Client: The target is a predicted nucleotidyltransferase from Eubacteriales, possibly a single domain of it.

Target sequence: MVQTNAVKENINKLINDLQKKNIRVSYIVLYGSHAKGRAGKDSDIDIAVISPDFGQNPLNDSKVVYKSIFNLDIEPNFDVKTFSLEEFEKNNHYFVKEIKRTGKKIYPSV

Starting minibinder: MSAIELIRQFKIEFRIAVREFRAALKRKIKEKGADKKKRRRKGFRLIVKLRKNSIEELFWELENQ

Structure prediction before any mutation:
Amino acid sequence: MVQTNAVKENINKLINDLQKKNIRVSYIVLYGSHAKGRAGKDSDIDIAVISPDFGQNPLNDSKVVYKSIFNLDIEPNFDVKTFSLEEFEKNNHYFVKEIKRTGKKIYPSV
Amino acid sequence: MSAIELIRQFKIEFRIAVREFRAALKRKIKEKGADKKKRRRKGFRLIVKLRKNSIEELFWELENQ
Repeated sequence: MVQTNAVKENINKLINDLQKKNIRVSYIVLYGSHAKGRAGKDSDIDIAVISPDFGQNPLNDSKVVYKSIFNLDIEPNFDVKTFSLEEFEKNNHYFVKEIKRTGKKIYPSV
Repeated sequence: MSAIELIRQFKIEFRIAVREFRAALKRKIKEKGADKKKRRRKGFRLIVKLRKNSIEELFWELENQ
């Protein structure tokens, strides 16, 4: 499990930047090897970003998140998937079921 | 829509998204005055990730056609 203070701080920065762009963030889910505590060497951190403002153009949704990561000068070790809230709640995407099964919701933190 | 036409349209939208992303990266690098080589390397890694996402999304679309 990867939930270091540095990762949490970068996630908070990302959420704040997305919200400044009028993108509401419903959930951020950590999944993959980092969620299982098996991250090797310099493996990327797999995260899913779920927003009711995503879903119309998945390529643009991913672009927006990666642009925020770059503008914030965050180390590009996040591997990002984006989903609409509807896709996530209804398991309406090929990765959503697996992310729900293996992942940990790290935002909201409560 | 045929699979060939779906692939062609997806390539066009991907090129547009990458072009917009690269333009934003160039503006950010120029404005910051930071280590241009390091910032360019970070930007390239993010473009590679965006390409991976787009290929995965294309396969999803083709499977659910």

Consultant: All the structures and binding outcomes here come from computation, and none from measurement.

Client: The first mutant has alanine in place of the binder's Arg39 and glutamine in place of Trp60, both in helix 2. Arg39 touches the target's Phe70 and pairs with Asp73, while Trp60 rests on His93 and Tyr94. Is predicted binding better, or not?

Consultant: Better, yes, by a wide margin, so this becomes the parent sequence. Ala39 only grazes Phe70. Gln60 keeps both aromatic neighbours and adds a hydrogen bond to the Tyr94 backbone, and the binder's Arg41 gains a salt bridge to the target's Glu75. The new polar contacts may help, but neither substitution can be credited alone.

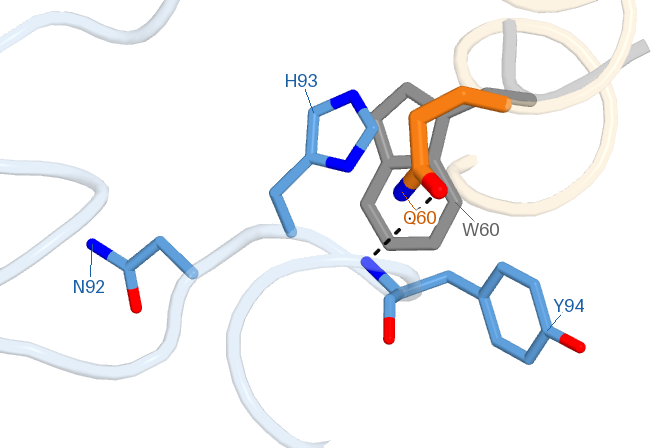
Glutamine in place of Trp60 near the target's His93 and Tyr94, with the old side chain gray, the new one orange and target residues blue. Here and below, any dashes link polar atoms that lie close in one sampled model; the discussion ignores those that don't recur across predictions.

Client: Next is proline in place of Glu13, in helix 1, with tryptophan in place of Lys49, in helix 2. Glu13 brushes the target's Asn57 and Leu59. Lys49 forms salt bridges with its Asp44 and Asp79 and lies against Tyr66 and Phe78. Might this mutant be expected to bind more poorly?

Consultant: Yes, far poorer binding is expected, and no reliable bound arrangement emerges. Proline tends to break helices, and tryptophan brings bulk without charge to an acidic site, so either could be responsible.

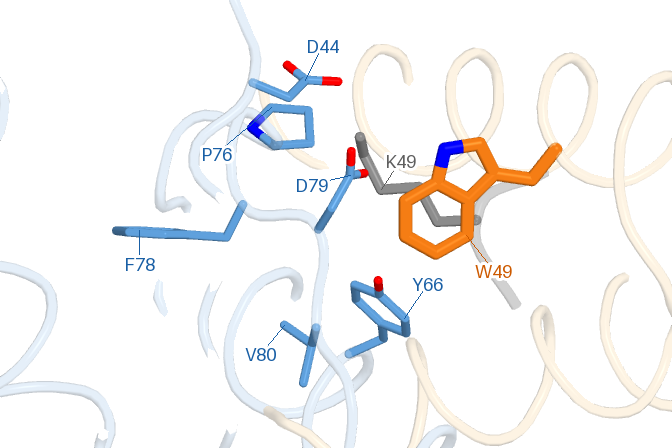
Tryptophan in place of Lys49, overlaid on the parent's pose near the target's Asp44, Tyr66 and Asp79.

Client: Take arginine in place of both Leu25, which rests on the target's Phe70, and Lys38, which pairs with its Asp73. Is that predicted to strengthen or weaken binding?

Consultant: Predicted to weaken it greatly, leaving the binder without a dependable placement. Position 38 keeps its charge, so I suspect the charge introduced at position 25, a hydrophobic contact.

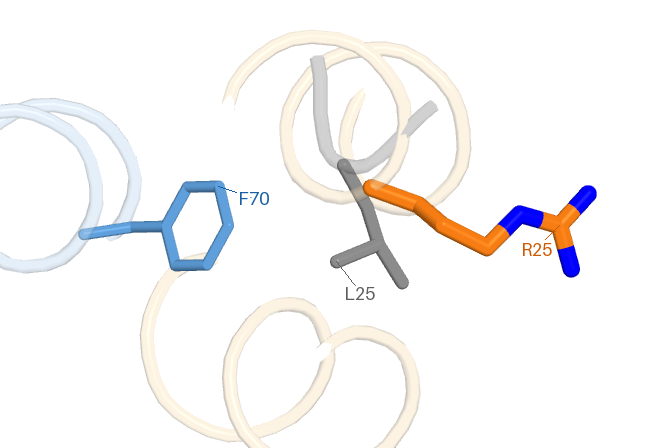
Arginine in place of Leu25, overlaid on the parent's pose beside the target's Phe70.

Client: Suppose helix 1 has leucine in place of Phe10, which skims the target's Leu59, and phenylalanine in place of Leu25, beside its Phe70. If built, would that beat the parent sequence?

Consultant: Probably not; it is predicted to fall far short. Both new residues keep the old contacts, which leaves the drop unexplained. Phe25 may be too bulky, or Phe10 may support the binder's own fold.

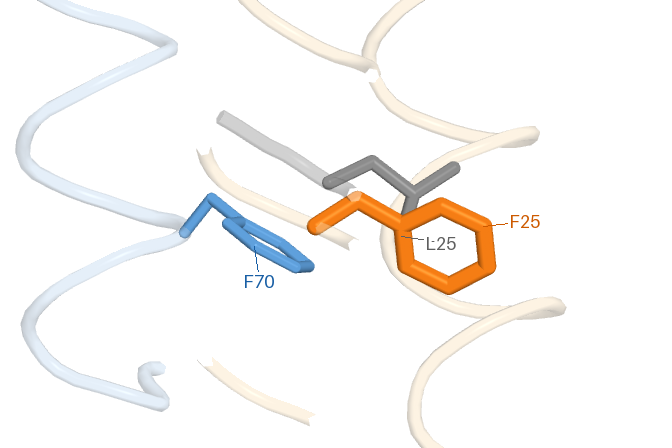
Phenylalanine in place of Leu25 beside the target's Phe70.

Client: Now lysine in place of Glu13 and valine in place of Lys42. Glu13 is marginal, but Lys42, in helix 2, lies on the target's Phe70 and Pro76 and bonds to the side chain and backbone of Asp73. Is binding modelled as better?

Consultant: No, as much worse. Lys13 stays marginal, and Val42 keeps Phe70 and Pro76 but loses Asp73, which the binder's Lys28 picks up. A short, branched residue may lack the reach needed here and suit the helix poorly, though Lys13 could contribute.

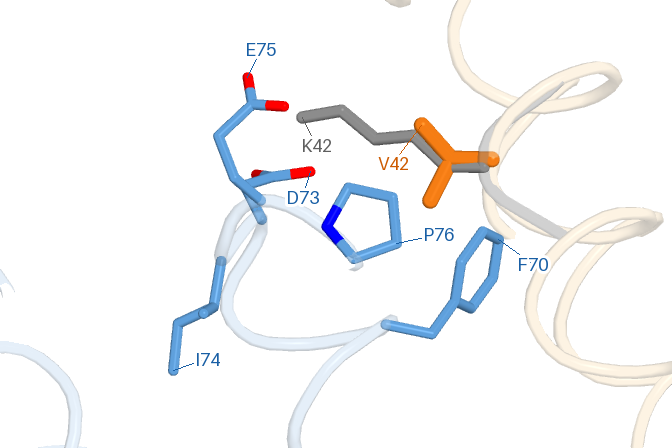
Valine in place of Lys42 near the target's Phe70, Asp73 and Pro76.

Client: Consider lysine in place of Leu50 and methionine in place of Lys52. Leu50 nestles against the target's Leu59, Ser62, Lys63 and Tyr66, and Lys52 just reaches Asp79. Should we expect poorer binding?

Consultant: Yes, much poorer, with no trustworthy complex predicted. The likelier cause is Lys50, which would bury a positive charge next to the target's Lys63.

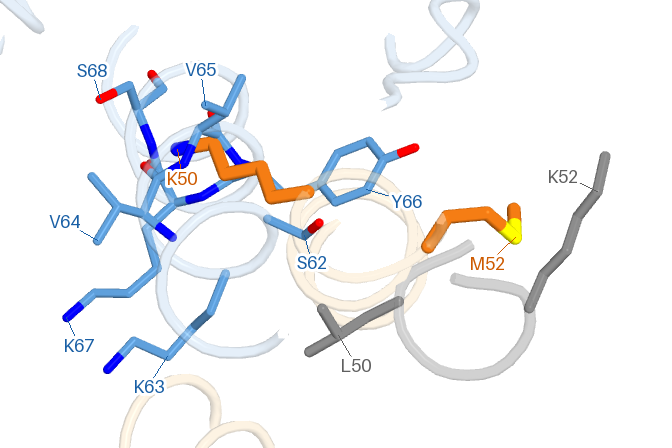
Lysine in place of Leu50 and methionine in place of Lys52, overlaid on the parent's pose near the target's Ser62, Lys63 and Tyr66.

Client: What about glutamine in place of Ala17, which sits against the target's Lys63, and serine in place of Lys49, the partner of its Asp44 and Asp79? Is predicted binding stronger or weaker?

Consultant: Far weaker, and the binder's position is uncertain. Serine has neither the length nor the charge to span those aspartates, and glutamine may crowd a spot that fits alanine.

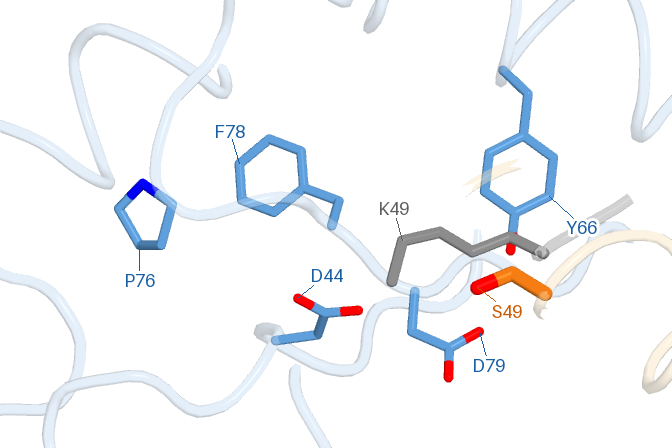
Serine in place of Lys49 near the target's Asp44, Tyr66 and Asp79.

Client: This mutant has phenylalanine in place of Leu46 and histidine in place of Lys52. Leu46 sits among the target's Tyr66, Ile69, Phe70 and Pro76, and Lys52 is at the edge of Asp79. Would it outdo the parent sequence?

Consultant: Probably not; the prediction puts it far behind. Phe46 keeps the same neighbours, His52 makes no lasting contact, and the binder's Arg41 and Arg45 both lose the target's Glu75. The larger ring may shift helix 2 enough to break those pairs.

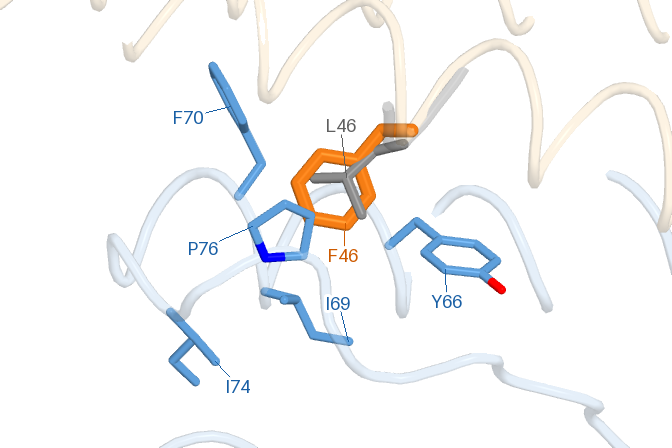
Phenylalanine in place of Leu46 among the target's Tyr66, Ile69, Phe70 and Pro76.

Client: Then serine in place of Arg41, which pairs with the target's Glu75, and methionine in place of Lys42, which spans its Phe70, Asp73 and Pro76. Is the predicted binding any better?

Consultant: Not better; about unchanged, so the parent sequence stays. Ser41 leaves the interface, Met42 lies along its predecessor's neighbours, and the binder's Lys28 pairs with Asp73. Set beside the valine result, this suggests length matters more than charge at position 42, and that Arg41 is dispensable.

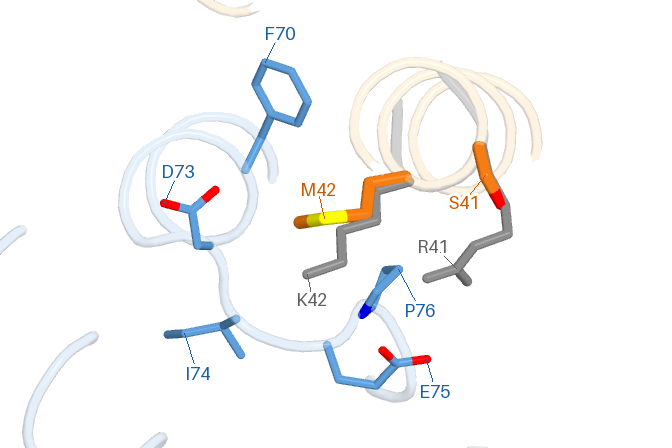
Methionine in place of Lys42 and serine in place of Arg41 near the target's Phe70, Asp73, Glu75 and Pro76.

Client: In helix 1, take aspartate in place of Glu20 and leucine in place of Phe21. Glu20 pairs with the target's Lys63, and Phe21 touches its Tyr66, Lys67 and Phe70. Might this bind more poorly?

Consultant: No; it is expected to bind better, and both substitutions join the parent sequence. Asp20 forms salt bridges with Lys63 and Lys67, Leu21 touches only Lys67, and the binder's Ala24 settles against Lys67 and Phe70. Smaller side chains may let the helix sit closer to this basic patch.

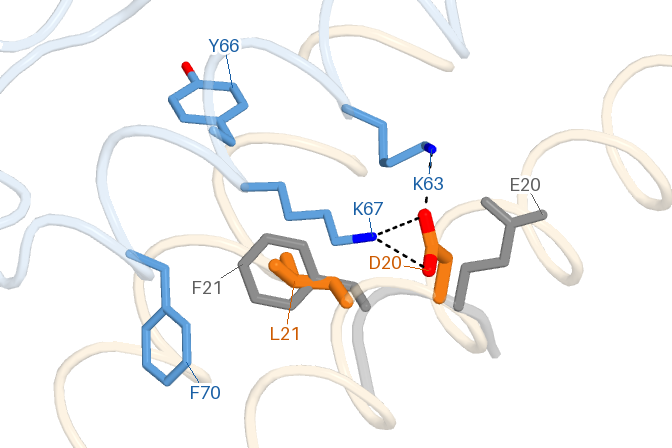
Leucine in place of Phe21 and aspartate in place of Glu20 near the target's Lys63, Tyr66, Lys67 and Phe70.

Client: Next come alanine in place of Lys32, a loop residue with no stable target contact, and asparagine in place of Lys49, between the target's Asp44 and Asp79. Does the prediction strengthen or weaken?

Consultant: It weakens sharply. Asn49 hydrogen-bonds to Asp44 and touches Tyr66 and Asp79, but forms no salt bridge, and the binder's Arg45 loses the target's Glu75. Ala32 stays out of contact, so the missing charge at position 49 is the likelier cause.

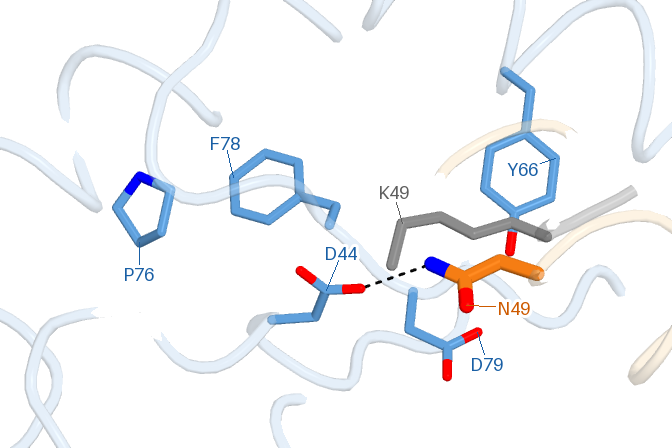
Asparagine in place of Lys49 near the target's Asp44, Tyr66 and Asp79.

Client: Suppose glutamine goes in place of both Leu46, in the hydrophobic hollow by the target's Ile69, and Glu56, which pairs with its Lys81. Would that beat the parent sequence?

Consultant: Probably not; its computed binding is far worse. Gln46 hydrogen-bonds to the target's Asn77 but loses Ile69 and Pro76, while Gln56 trades its salt bridge for a hydrogen bond to Tyr94. These bonds apparently cannot repay the lost packing and charge pairing.

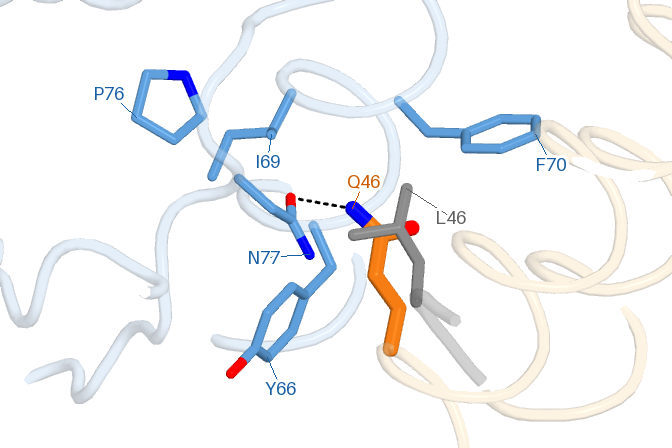
Glutamine in place of Leu46 near the target's Tyr66, Ile69, Pro76 and Asn77.

Client: Now glutamine in place of Phe14, which grazes the target's Leu59, and lysine in place of Gln60, which rests on its His93. Is binding predicted to be better, or not?

Consultant: Not. It's worse. Gln14 still grazes Leu59, and Lys60 keeps His93 and adds a salt bridge to the target's Glu87, but the binder's Asp20 loses the target's Lys67. Removing Phe14 may unsettle helix 1, outweighing the new pair.

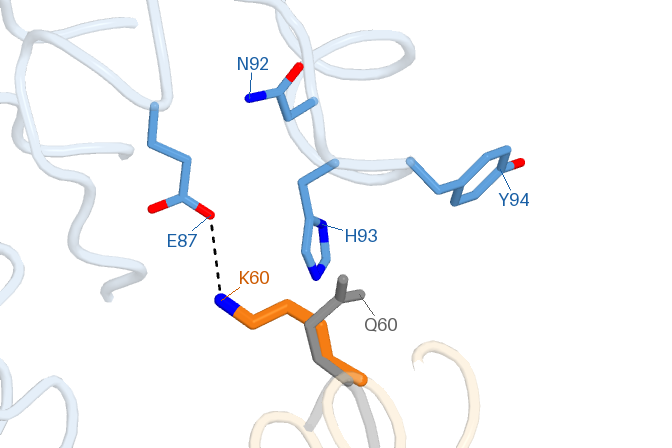
Lysine in place of Gln60 near the target's Glu87 and His93.

Client: Here is asparagine in place of Lys49 again, by the target's aspartates, now with lysine in place of Glu61, which has no regular target contact. Is poorer binding expected?

Consultant: Yes, though the predicted drop is smaller than with the earlier asparagine mutant. Asn49 keeps only the target's Tyr66, and Lys61 makes no lasting contact. The recurring loss points to Lys49's salt bridges; the contacts don't explain the difference in size.

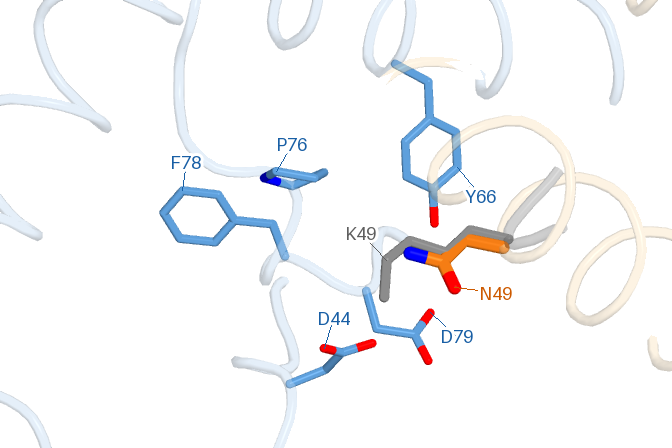
Asparagine in place of Lys49 near the target's Asp44, Tyr66 and Asp79.

Client: What of methionine in place of that same Lys49, plus valine in place of Ser54, which touches the target's Leu59? Is that predicted to strengthen or weaken binding?

Consultant: To weaken it greatly. Met49 touches the target's Tyr66 and Asp79 without any salt bridge, and Val54 stays on Leu59. Length alone seems insufficient at position 49, although valine may also strain the helix.

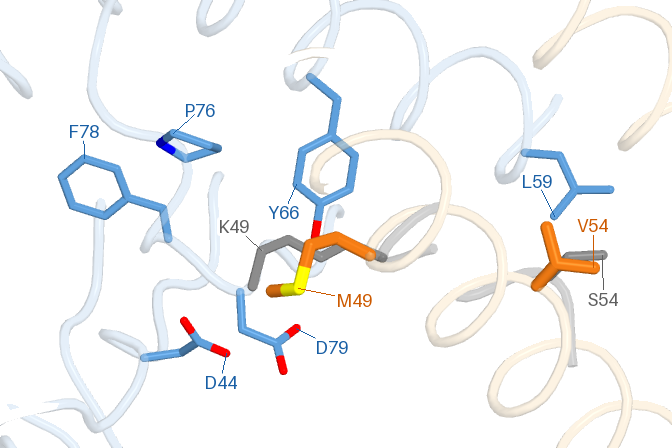
Methionine in place of Lys49 and valine in place of Ser54 near the target's Asp44, Leu59, Tyr66 and Asp79.

Client: Take methionine in place of Glu13, at the fringe of the target's Asn57 and Leu59, and valine in place of Leu25, on its Phe70. Would this one beat the parent sequence?

Consultant: Most likely, yes; predicted binding improves, and both substitutions are carried forward. Met13 lies against Leu59, plausibly giving it a hydrophobic partner that glutamate and lysine cannot. Val25 keeps Phe70, consistent with a site preferring modest bulk to phenylalanine or arginine. Their separate shares are unknown.

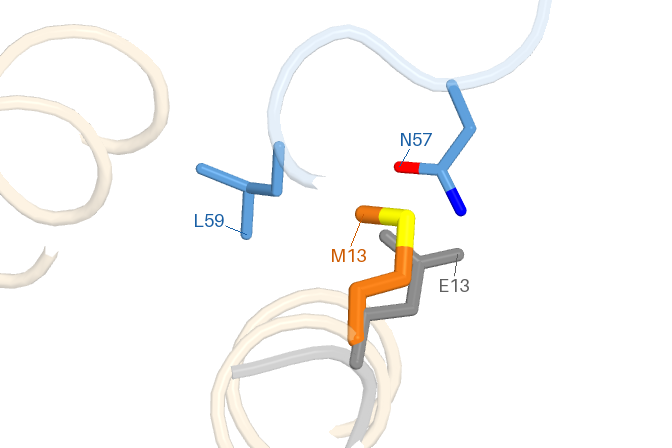
Methionine in place of Glu13 near the target's Asn57 and Leu59.

Client: Consider glycine in place of Ala24, which meets the target's Lys67 and Phe70, and leucine in place of Ala39, just within reach of Phe70. Is predicted binding better?

Consultant: No, it's much worse. Leu39 gains contact with Phe70, but Gly24 loses Lys67 and scarcely reaches Phe70. Glycine probably loosens helix 1, and leucine may crowd the site.

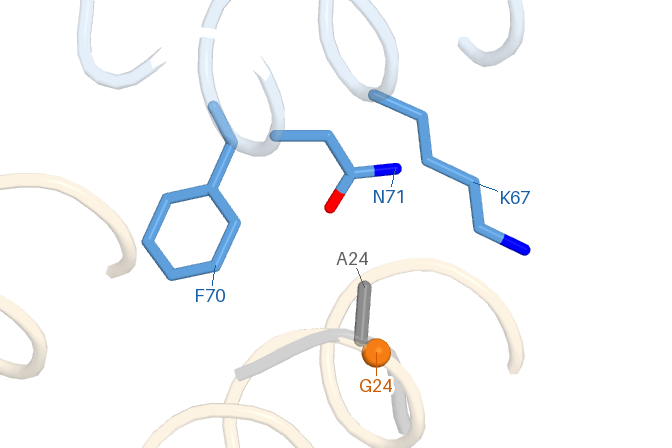
Glycine in place of Ala24 near the target's Lys67 and Phe70.

Client: Which design is best overall?

Consultant: The one with Met13, Asp20, Leu21, Val25, Ala39 and Gln60. It is predicted to bind far better than the start, through a confidently modelled interface.

Its sequence: MSAIELIRQFKIMFRIAVRDLRAAVKRKIKEKGADKKKARRKGFRLIVKLRKNSIEELFQELENQ

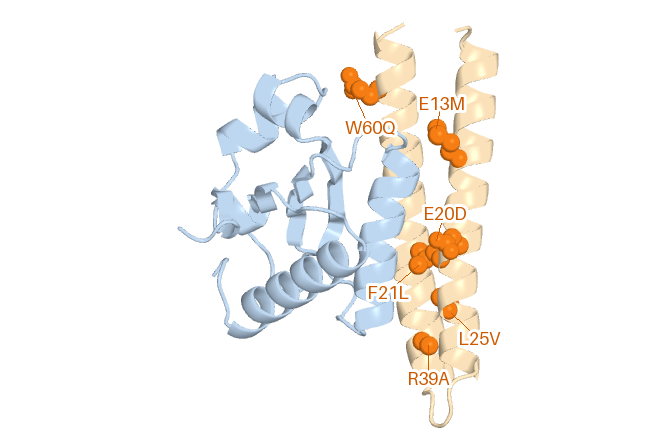
The whole final complex, with the target pale blue, the binder pale orange and side chains that differ from the start as orange spheres.

Client: What does this target want from a binder?

Consultant: The predictions favor a hydrophobic centre bordered by matched charges, though paired substitutions make each position's role an inference. On the binder's helix 2, they favor leucine at 46 and 50 against the target helix bearing Tyr66, and lysine at 49 between the target's Asp44 and Asp79. Position 42 suits a long side chain over Phe70 and Pro76. The binder's Arg45, Asn53 and Glu56 supply polar links to the target's Glu75, Ser62 and Lys81, respectively.

On helix 1, they favor methionine at 13 for the target's Leu59, aspartate at 20 for its Lys63 and Lys67, and compact nonpolar residues at 17, 21, 24 and 25.

They disfavor removing the charge at 49, putting polar residues at 46 or 50, adding bulk at 25 or 46, and placing proline or glycine within helix 1.